# A helical minibinder against an Aeromonas antitoxin domain

The target is an Aeromonas protein containing an antitoxin Xre/MbcA/ParS toxin-binding domain.

Target sequence: MGAHLWIVAGVAPGIIHRLAELMNTDSGLICRLAGISRSTVARKLRIEAPLSISQGTRVYGVVQALDAVLSLHEHDTTRAISWLSRPAWGLGGIAPAEVLTTQMGVLAVVDLVGRIRHGVCV

Starting binder, 68 residues: MESREERLRRIIEEKAEELKRIIEEVGKEDPELRERLERLLEEMKRASDRFAKLLFLLFIEAIIEAAR

Predicted complex (target, then binder):
Amino acid sequence: MGAHLWIVAGVAPGIIHRLAELMNTDSGLICRLAGISRSTVARKLRIEAPLSISQGTRVYGVVQALDAVLSLHEHDTTRAISWLSRPAWGLGGIAPAEVLTTQMGVLAVVDLVGRIRHGVCV
Amino acid sequence: MESREERLRRIIEEKAEELKRIIEEVGKEDPELRERLERLLEEMKRASDRFAKLLFLLFIEAIIEAAR
Repeated sequence: MGAHLWIVAGVAPGIIHRLAELMNTDSGLICRLAGISRSTVARKLRIEAPLSISQGTRVYGVVQALDAVLSLHEHDTTRAISWLSRPAWGLGGIAPAEVLTTQMGVLAVVDLVGRIRHGVCV
Repeated sequence: MESREERLRRIIEEKAEELKRIIEEVGKEDPELRERLERLLEEMKRASDRFAKLLFLLFIEAIIEAAR
């Protein structure tokens, strides 16, 4: 009941740059994770328009995945980002970063992290 | 000198208090949005660690900014 309802309220595009700053990485990476082009973010910042509902939902999914991956890597943002970029056996050889544009992909990554934390090395 | 962990904890608490005040102001005009923001703030409190709390706080701020 929770996440779907409040995402409908809109999300300011500045979140992309702020997440990049927190993760000490390039905003282009956050764009790629969320499946939102850099030009779209720049335009929405300039015209002060919110992200679309689907874009905001994808950004929330990225936040959920980052939460899981950071907890796995003891808050080391560099290791978390590196882990996201590497193929994972638990995802059939696909890198976690490639699947965060869908809710199913976000859930798969969160599940993979959970399996690692319970002693299943992947 | 304050450790990095203590500094992050203090920043999170200060930001959370700031957002609570803003959420109350938003609630005067949009009670449904206030309720949703309060639920997200509760979800942030249950996040696994302090960095996760910052991620959720940033997302809450982005929703508030878009609503203004």

The target's site combines an N-terminal loop around Trp6 to Ala12 with a largely hydrophobic helical surface that includes Leu22, Tyr60, Val63 and Leu66, bordered by Arg18, Asp67 and His75. The binder meets it mainly through helix 3, helped by helix 2 and the loop between them.

All structures and effects here come from prediction, and none is confirmed by experiment. Each variant is built on and compared with the reference, the best design so far.

## Helix 3 and its neighbors

The first variant has lysine in place of binder Leu55, which rests against target Leu22 and Leu66. It ranks worse, with no reliable bound structure. Burying a charge among leucines is probably costly.

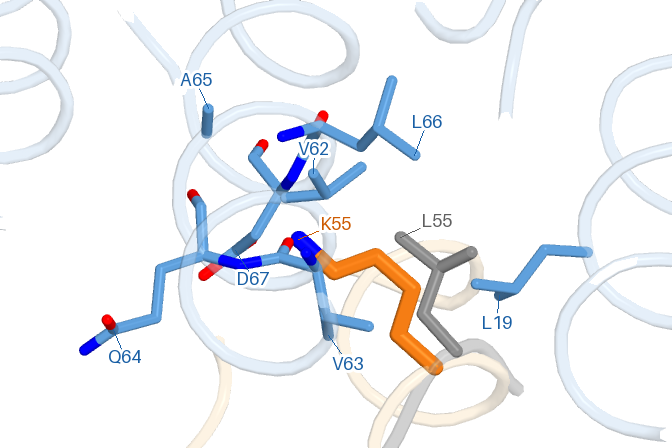
Lysine 55 overlaid on the reference pose near target Leu66, with old side chains gray, new ones orange and target residues blue. The close-ups each come from a single predicted structure, whose polar contacts are dashed; some don't hold up in repeat predictions, and the text doesn't count them.

Next, serine replaces Arg50, glycine Ala52 and isoleucine Ala62. Arg50 grazes target His75, Ala52 contacts Asp67, and Ala62 touches Ile15 and shares a backbone hydrogen bond with Ala12. Predicted binding is reduced, and the placement is uncertain. Isoleucine may crowd the close backbone approach, or glycine may loosen the helix.

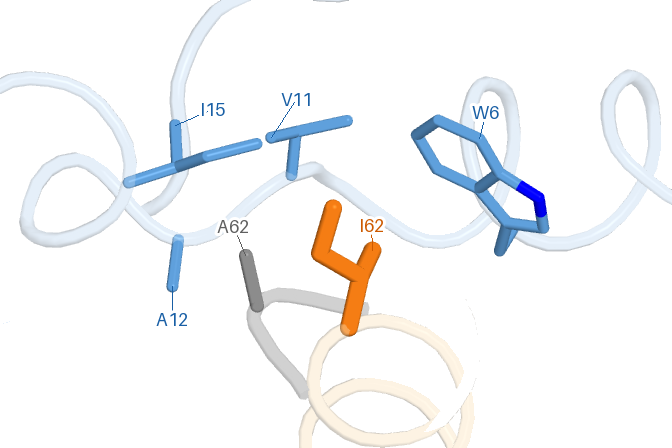
Isoleucine in place of Ala62, near target Val11, Ala12 and Ile15.

Lysine in place of Ser48 comes with glutamine for Leu58 and aspartate for Phe59. Ser48 hydrogen-bonds to target Asp67, Leu58 meets Arg18 and Leu22, and Phe59 nestles among Trp6, Ile7, Val11, Val59 and Tyr60. This variant is expected to be a weaker binder and docks without confidence. A carboxylate in that hydrophobic pocket is a plausible cause, though not an isolated one.

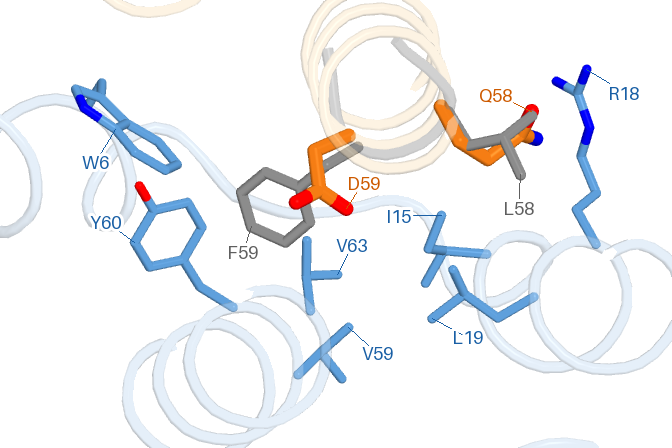
Aspartate 59 and glutamine 58 overlaid on the reference pose near target Trp6, Arg18 and Tyr60.

Glutamine, proline and aspartate stand in for Leu55, Leu58 and Glu65. Both leucines cover target Leu22, while Glu65 touches Ala12. The combination ranks worse and has no dependable pose. It removes hydrophobic surface, and proline may also disrupt helix 3.

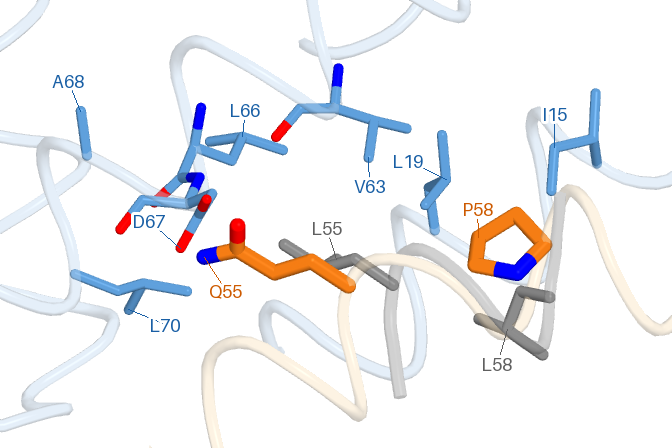
Glutamine 55 and proline 58 overlaid on the reference pose near target Ile15, Leu19 and Leu66.

With tyrosine alone in place of Leu55, beside target Leu22 and Leu66, predicted binding is reduced. No convincing complex emerges, perhaps because the space suits neither a large ring nor its hydroxyl.

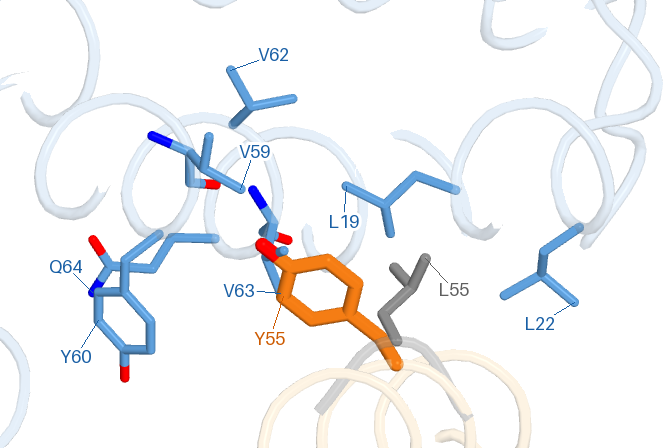
Tyrosine 55 overlaid on the reference pose near target Leu19, Leu22 and Val63.

Another variant puts aspartate in place of Glu43, glutamate for Asp49 and valine for Leu55. The original acids hydrogen-bond to target Tyr60 and His75 respectively, and Leu55 meets Leu22 and Leu66. It ranks worse, with its position unresolved. Each substitution keeps the chemistry but alters the reach, suggesting that length matters somewhere among them.

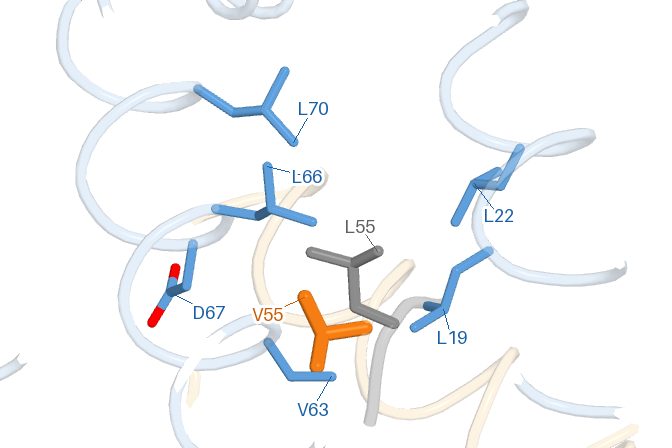
Valine 55 overlaid on the reference pose near target Leu22 and Leu66.

Leucine in place of Asp49 changes a loop residue that touches and hydrogen-bonds to target His75. The result is expected to be a weaker binder, without a trustworthy pose. The position probably needs a side chain capable of hydrogen bonding.

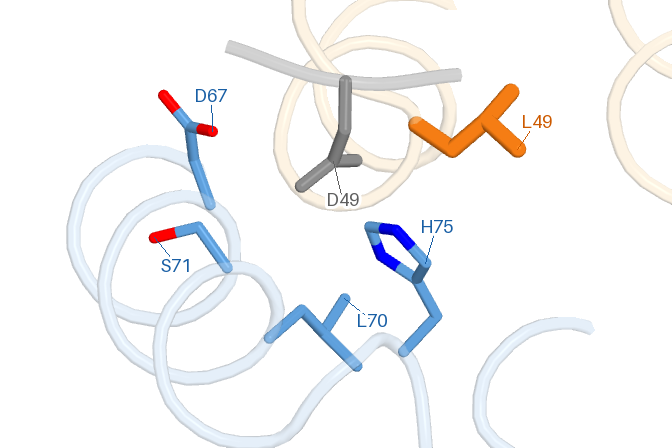
Leucine 49 overlaid on the reference pose near target Leu70 and His75.

Arginine replaces Glu61, glutamate Ile63 and valine Ala66. Glu61 forms a salt bridge with target Arg18, Ile63 brushes the N-terminal loop, and Ala66 lies against Gly10, Val11 and Ala12. Predicted binding is reduced, and the docking is doubtful. Repulsion from Arg18 or a charge beside the nonpolar loop could be responsible.

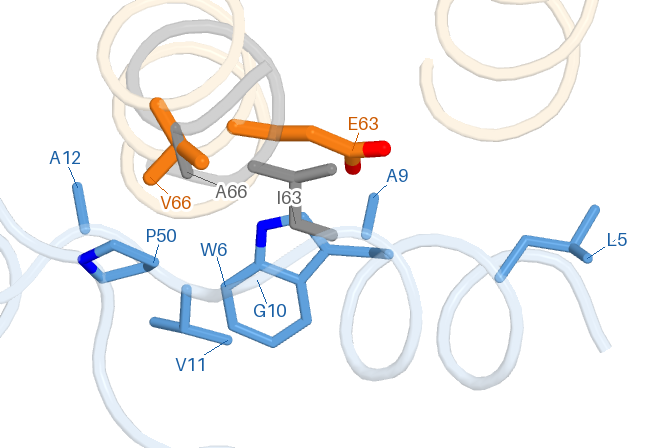
Valine 66 and glutamate 63 near target Trp6, Gly10 and Val11.

Phenylalanine goes in place of both Leu40, which touches target Trp6, and Leu55, which touches Leu22 and Leu66. Glutamine also replaces Ala62, next to target Ala12 and Ile15. The variant ranks worse and yields no secure pose. All these side chains grow, so crowding is a reasonable guess.

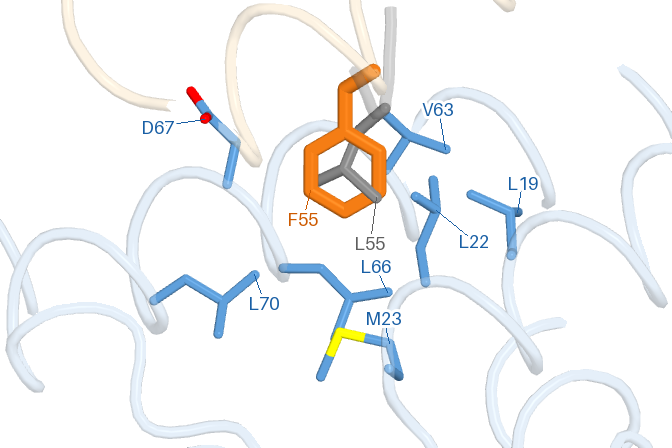
Phenylalanine in place of Leu55, near target Leu22, Leu66 and Leu70.

Serine in place of Leu54 joins lysine for Leu55 and leucine for Phe59. The original leucines share target Leu22, and Phe59 fills the pocket by Val11 and Tyr60. Predicted binding is reduced, with no settled placement. Lysine 55 is already unfavorable alone, so little can be concluded about the others.

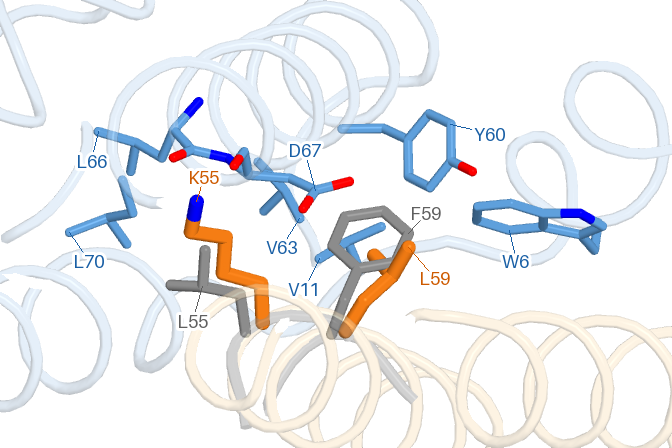
Leucine 59 and lysine 55 overlaid on the reference pose near target Val11, Tyr60 and Leu66.

Arginine in place of Phe51 alters a residue lying against target Leu70 and His75. This variant ranks far better and becomes the reference. Arg51 hydrogen-bonds to the backbone of target Leu22 and contacts Leu22, Leu70 and Thr77. Its long stem likely preserves nonpolar packing while its tip adds a bond that phenylalanine cannot make. Binder Asp49 gains contact with target Leu70, while the Ser48 bond to target Asp67 and the Phe56 contact with target Tyr60 disappear.

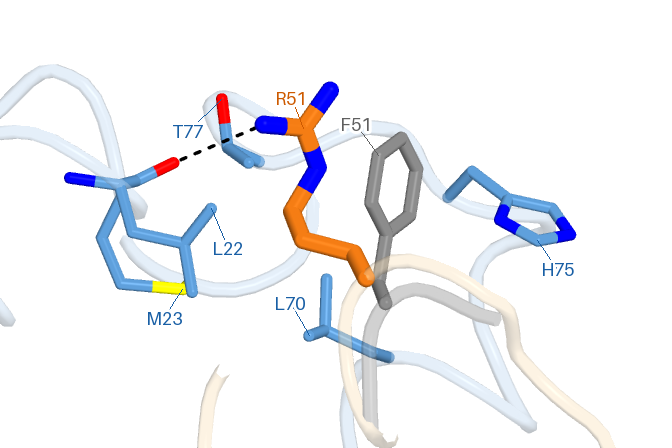
Arginine in place of Phe51, near target Leu22, Leu70 and Thr77.

## Around the target's N-terminal loop

Leucine takes the place of Arg36, a helix 2 residue now touching target Trp6 and Val8. Predicted binding is improved, and the substitution is kept. Leu36 meets target Leu5 and Ile7, plausibly a better match for this greasy stretch than a charged residue. The Ser48 and Phe56 contacts return and binder Ile63 reaches target Ile7, though binder Leu40, Glu43 and Asp49 lose their contacts with target Trp6, Tyr60 and Leu70 respectively.

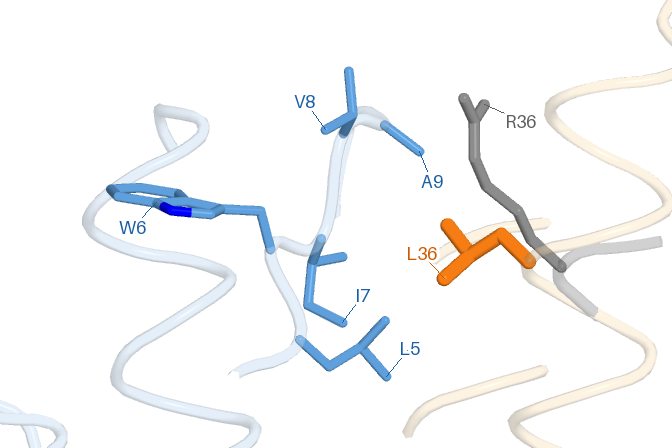
Leucine in place of Arg36, near target Leu5, Trp6 and Ile7.

With glutamate in place of Ala66, which touches target Gly10 and Val11, predicted binding is essentially unchanged, so the reference stays. Glu66 additionally reaches target Ala12 and Pro50, but binder Ser48 loses its bond to target Asp67. Wider contact brings no evident gain here.

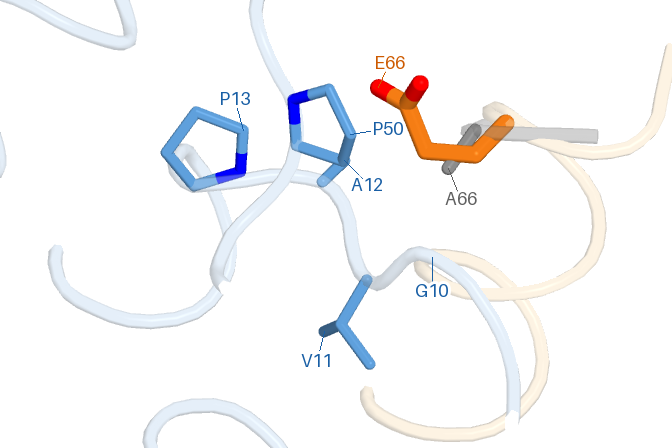
Glutamate in place of Ala66, near target Gly10, Ala12 and Pro50.

Leucine in place of Arg39, which only skims target Leu5, ranks about the same and is not retained. Leucine also skims Leu5, apparently adding little packing. Target Arg18 trades binder Glu61 for Glu65 as its salt-bridge partner, and the binder's Ser48 bond and Ile63 contact lapse.

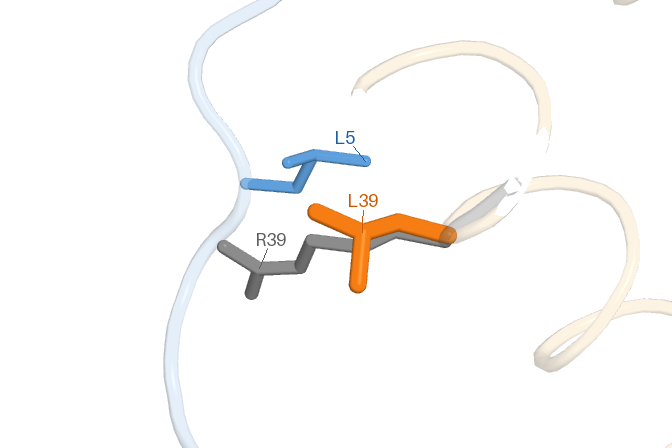
Leucine in place of Arg39, near target Leu5.

## The central surface and its rim

Alanine replaces Arg51, isoleucine Leu58 and lysine Phe59. Arg51 bonds to the backbone of target Leu22, Leu58 covers Arg18 and Leu22, and Phe59 sits among Ile7, Val11, Val59 and Tyr60. The variant is expected to be a much weaker binder, and no credible complex forms. Losing the arginine's bond and charging the pocket probably both contribute.

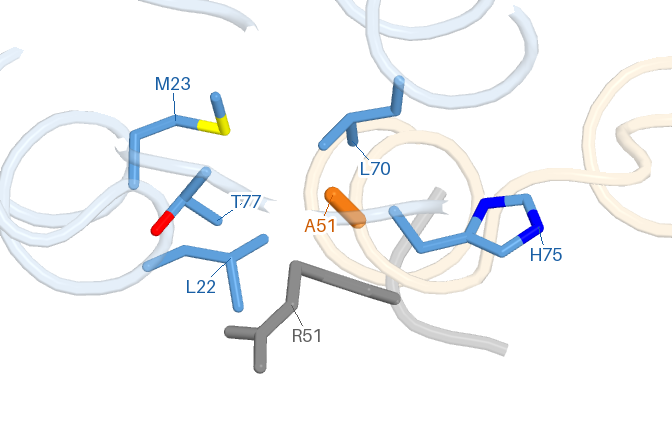
Alanine 51 overlaid on the reference pose near target Leu22, Leu70 and Thr77.

Methionine in place of Arg39 accompanies asparagine for Asp49 and histidine for Phe56. Arg39 skims target Leu5, Asp49 bonds to His75, and Phe56 contacts Tyr60, Val63 and Asp67. The variant ranks better and becomes the reference. Met39 packs against target Leu5, Asn49 bonds to the Leu70 backbone and touches Glu74, and His56 keeps Val63 while hydrogen-bonding to Asp67. Neutral hydrogen-bond donors may suit this acidic edge, but no substitution can be credited alone. Binder Leu55 also reaches target Leu70, although binder Glu61 loses its salt bridge and binder Glu5 nears the like-charged target Glu74.

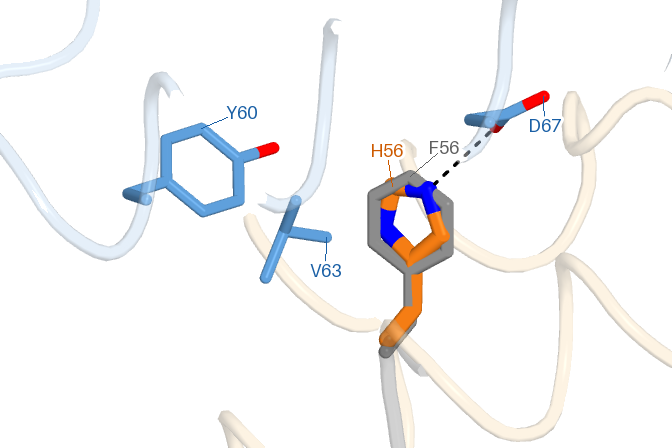
Histidine in place of Phe56, near target Tyr60, Val63 and Asp67.

## The end of helix 3 and the supporting helices

Tyrosine replaces binder Leu19, which has no steady target contact, while lysine replaces Glu65, beside target Ala12, and glutamate replaces Ala66, beside Gly10 and Val11. Predicted binding is improved, and all three carry forward. Tyr19 stays off the interface, Lys65 touches target Ala12 but approaches the like-charged Arg18, and Glu66 extends to Ala12 and Pro50. The binder's Glu61 salt bridge returns, Ser48 bonds to the target's Asp67 backbone, and Glu5 leaves target Glu74. Glutamate 66 alone made no difference earlier, and the contacts do not clearly explain this gain.

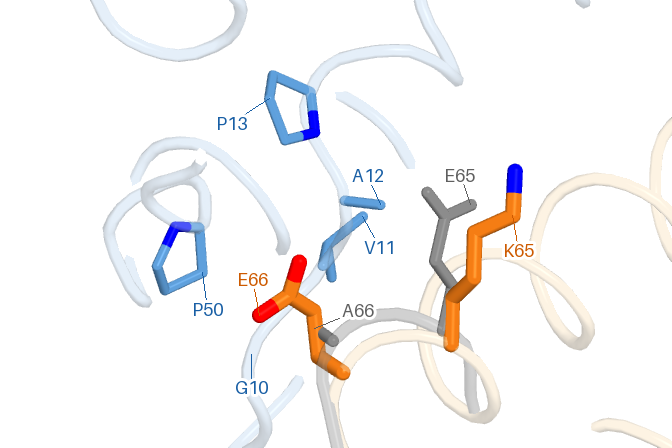
Glutamate 66 and lysine 65 near target Gly10, Ala12 and Pro50.

Alanine in place of binder Ile12 comes with asparagine for Glu43 and serine for Ala62. Ile12 has no steady target contact, Glu43 grazes target Met1 and Tyr60, and Ala62 meets Ala12 and Ile15. This variant ranks worse. Yet Asn43 hydrogen-bonds to target Tyr60, Ser62 keeps alanine's contacts, and binder Leu55 gains target Leu19. The contacts leave the loss unexplained, though shrinking Ile12 might weaken the binder's own fold.

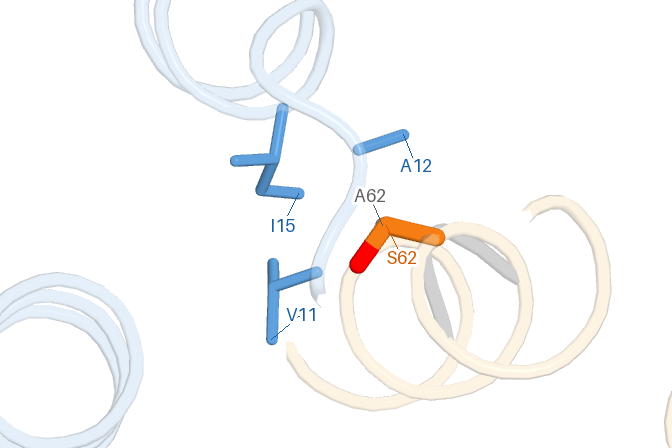
Serine in place of Ala62, near target Val11, Ala12 and Ile15.

Serine alone in place of Ala62, against target Ala12 and Ile15, leaves predicted binding about unchanged, and the reference stands. Both contacts and the backbone bond to Ala12 persist, while binder Ile63 touches target Val11. Serine seems small enough to fit, which points the preceding loss toward positions 12 and 43 or the combination.

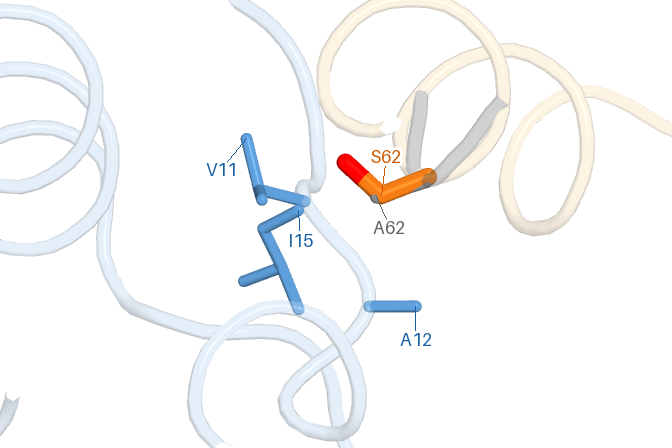
The single serine 62 substitution near target Val11, Ala12 and Ile15.

## The interface as a whole

The best design carries Tyr19, Leu36, Met39, Asn49, Arg51, His56, Lys65 and Glu66. It ranks far better than the start, and its predicted interface is confident.

Final sequence: MESREERLRRIIEEKAEEYKRIIEEVGKEDPELRELLEMLLEEMKRASNRRAKLLHLLFIEAIIKEAR

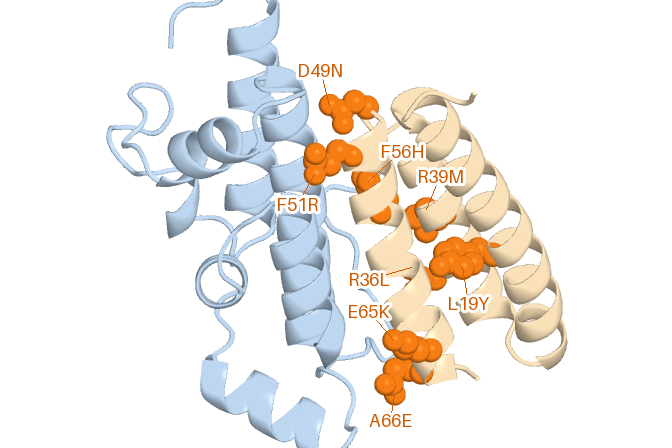
The final complex, with the target pale blue, the binder pale orange and side chains differing from the start as orange spheres.

The predictions favor a hydrophobic center on helix 3: Leu54, Leu55 and Leu58 over target Leu22, and Phe59 in the pocket by Val11 and Tyr60. Only Leu55 is tested alone, and lysine and tyrosine both rank worse there. Binder position 62 appears to need a small residue where its backbone bonds to target Ala12.

At the edges, the clearest preferences are arginine at 51, reaching the target's Leu22 backbone, and leucine at 36, against target Ile7. With less direct evidence, the predictions favor Met39 against target Leu5, hydrogen-bonding residues at 48, 49 and 56 near target Asp67 and Leu70, and Glu61 opposite target Arg18. They disfavor leucine at 49 and, mostly from combined substitutions, charges in the hydrophobic center, bulk at 62 and proline within helix 3.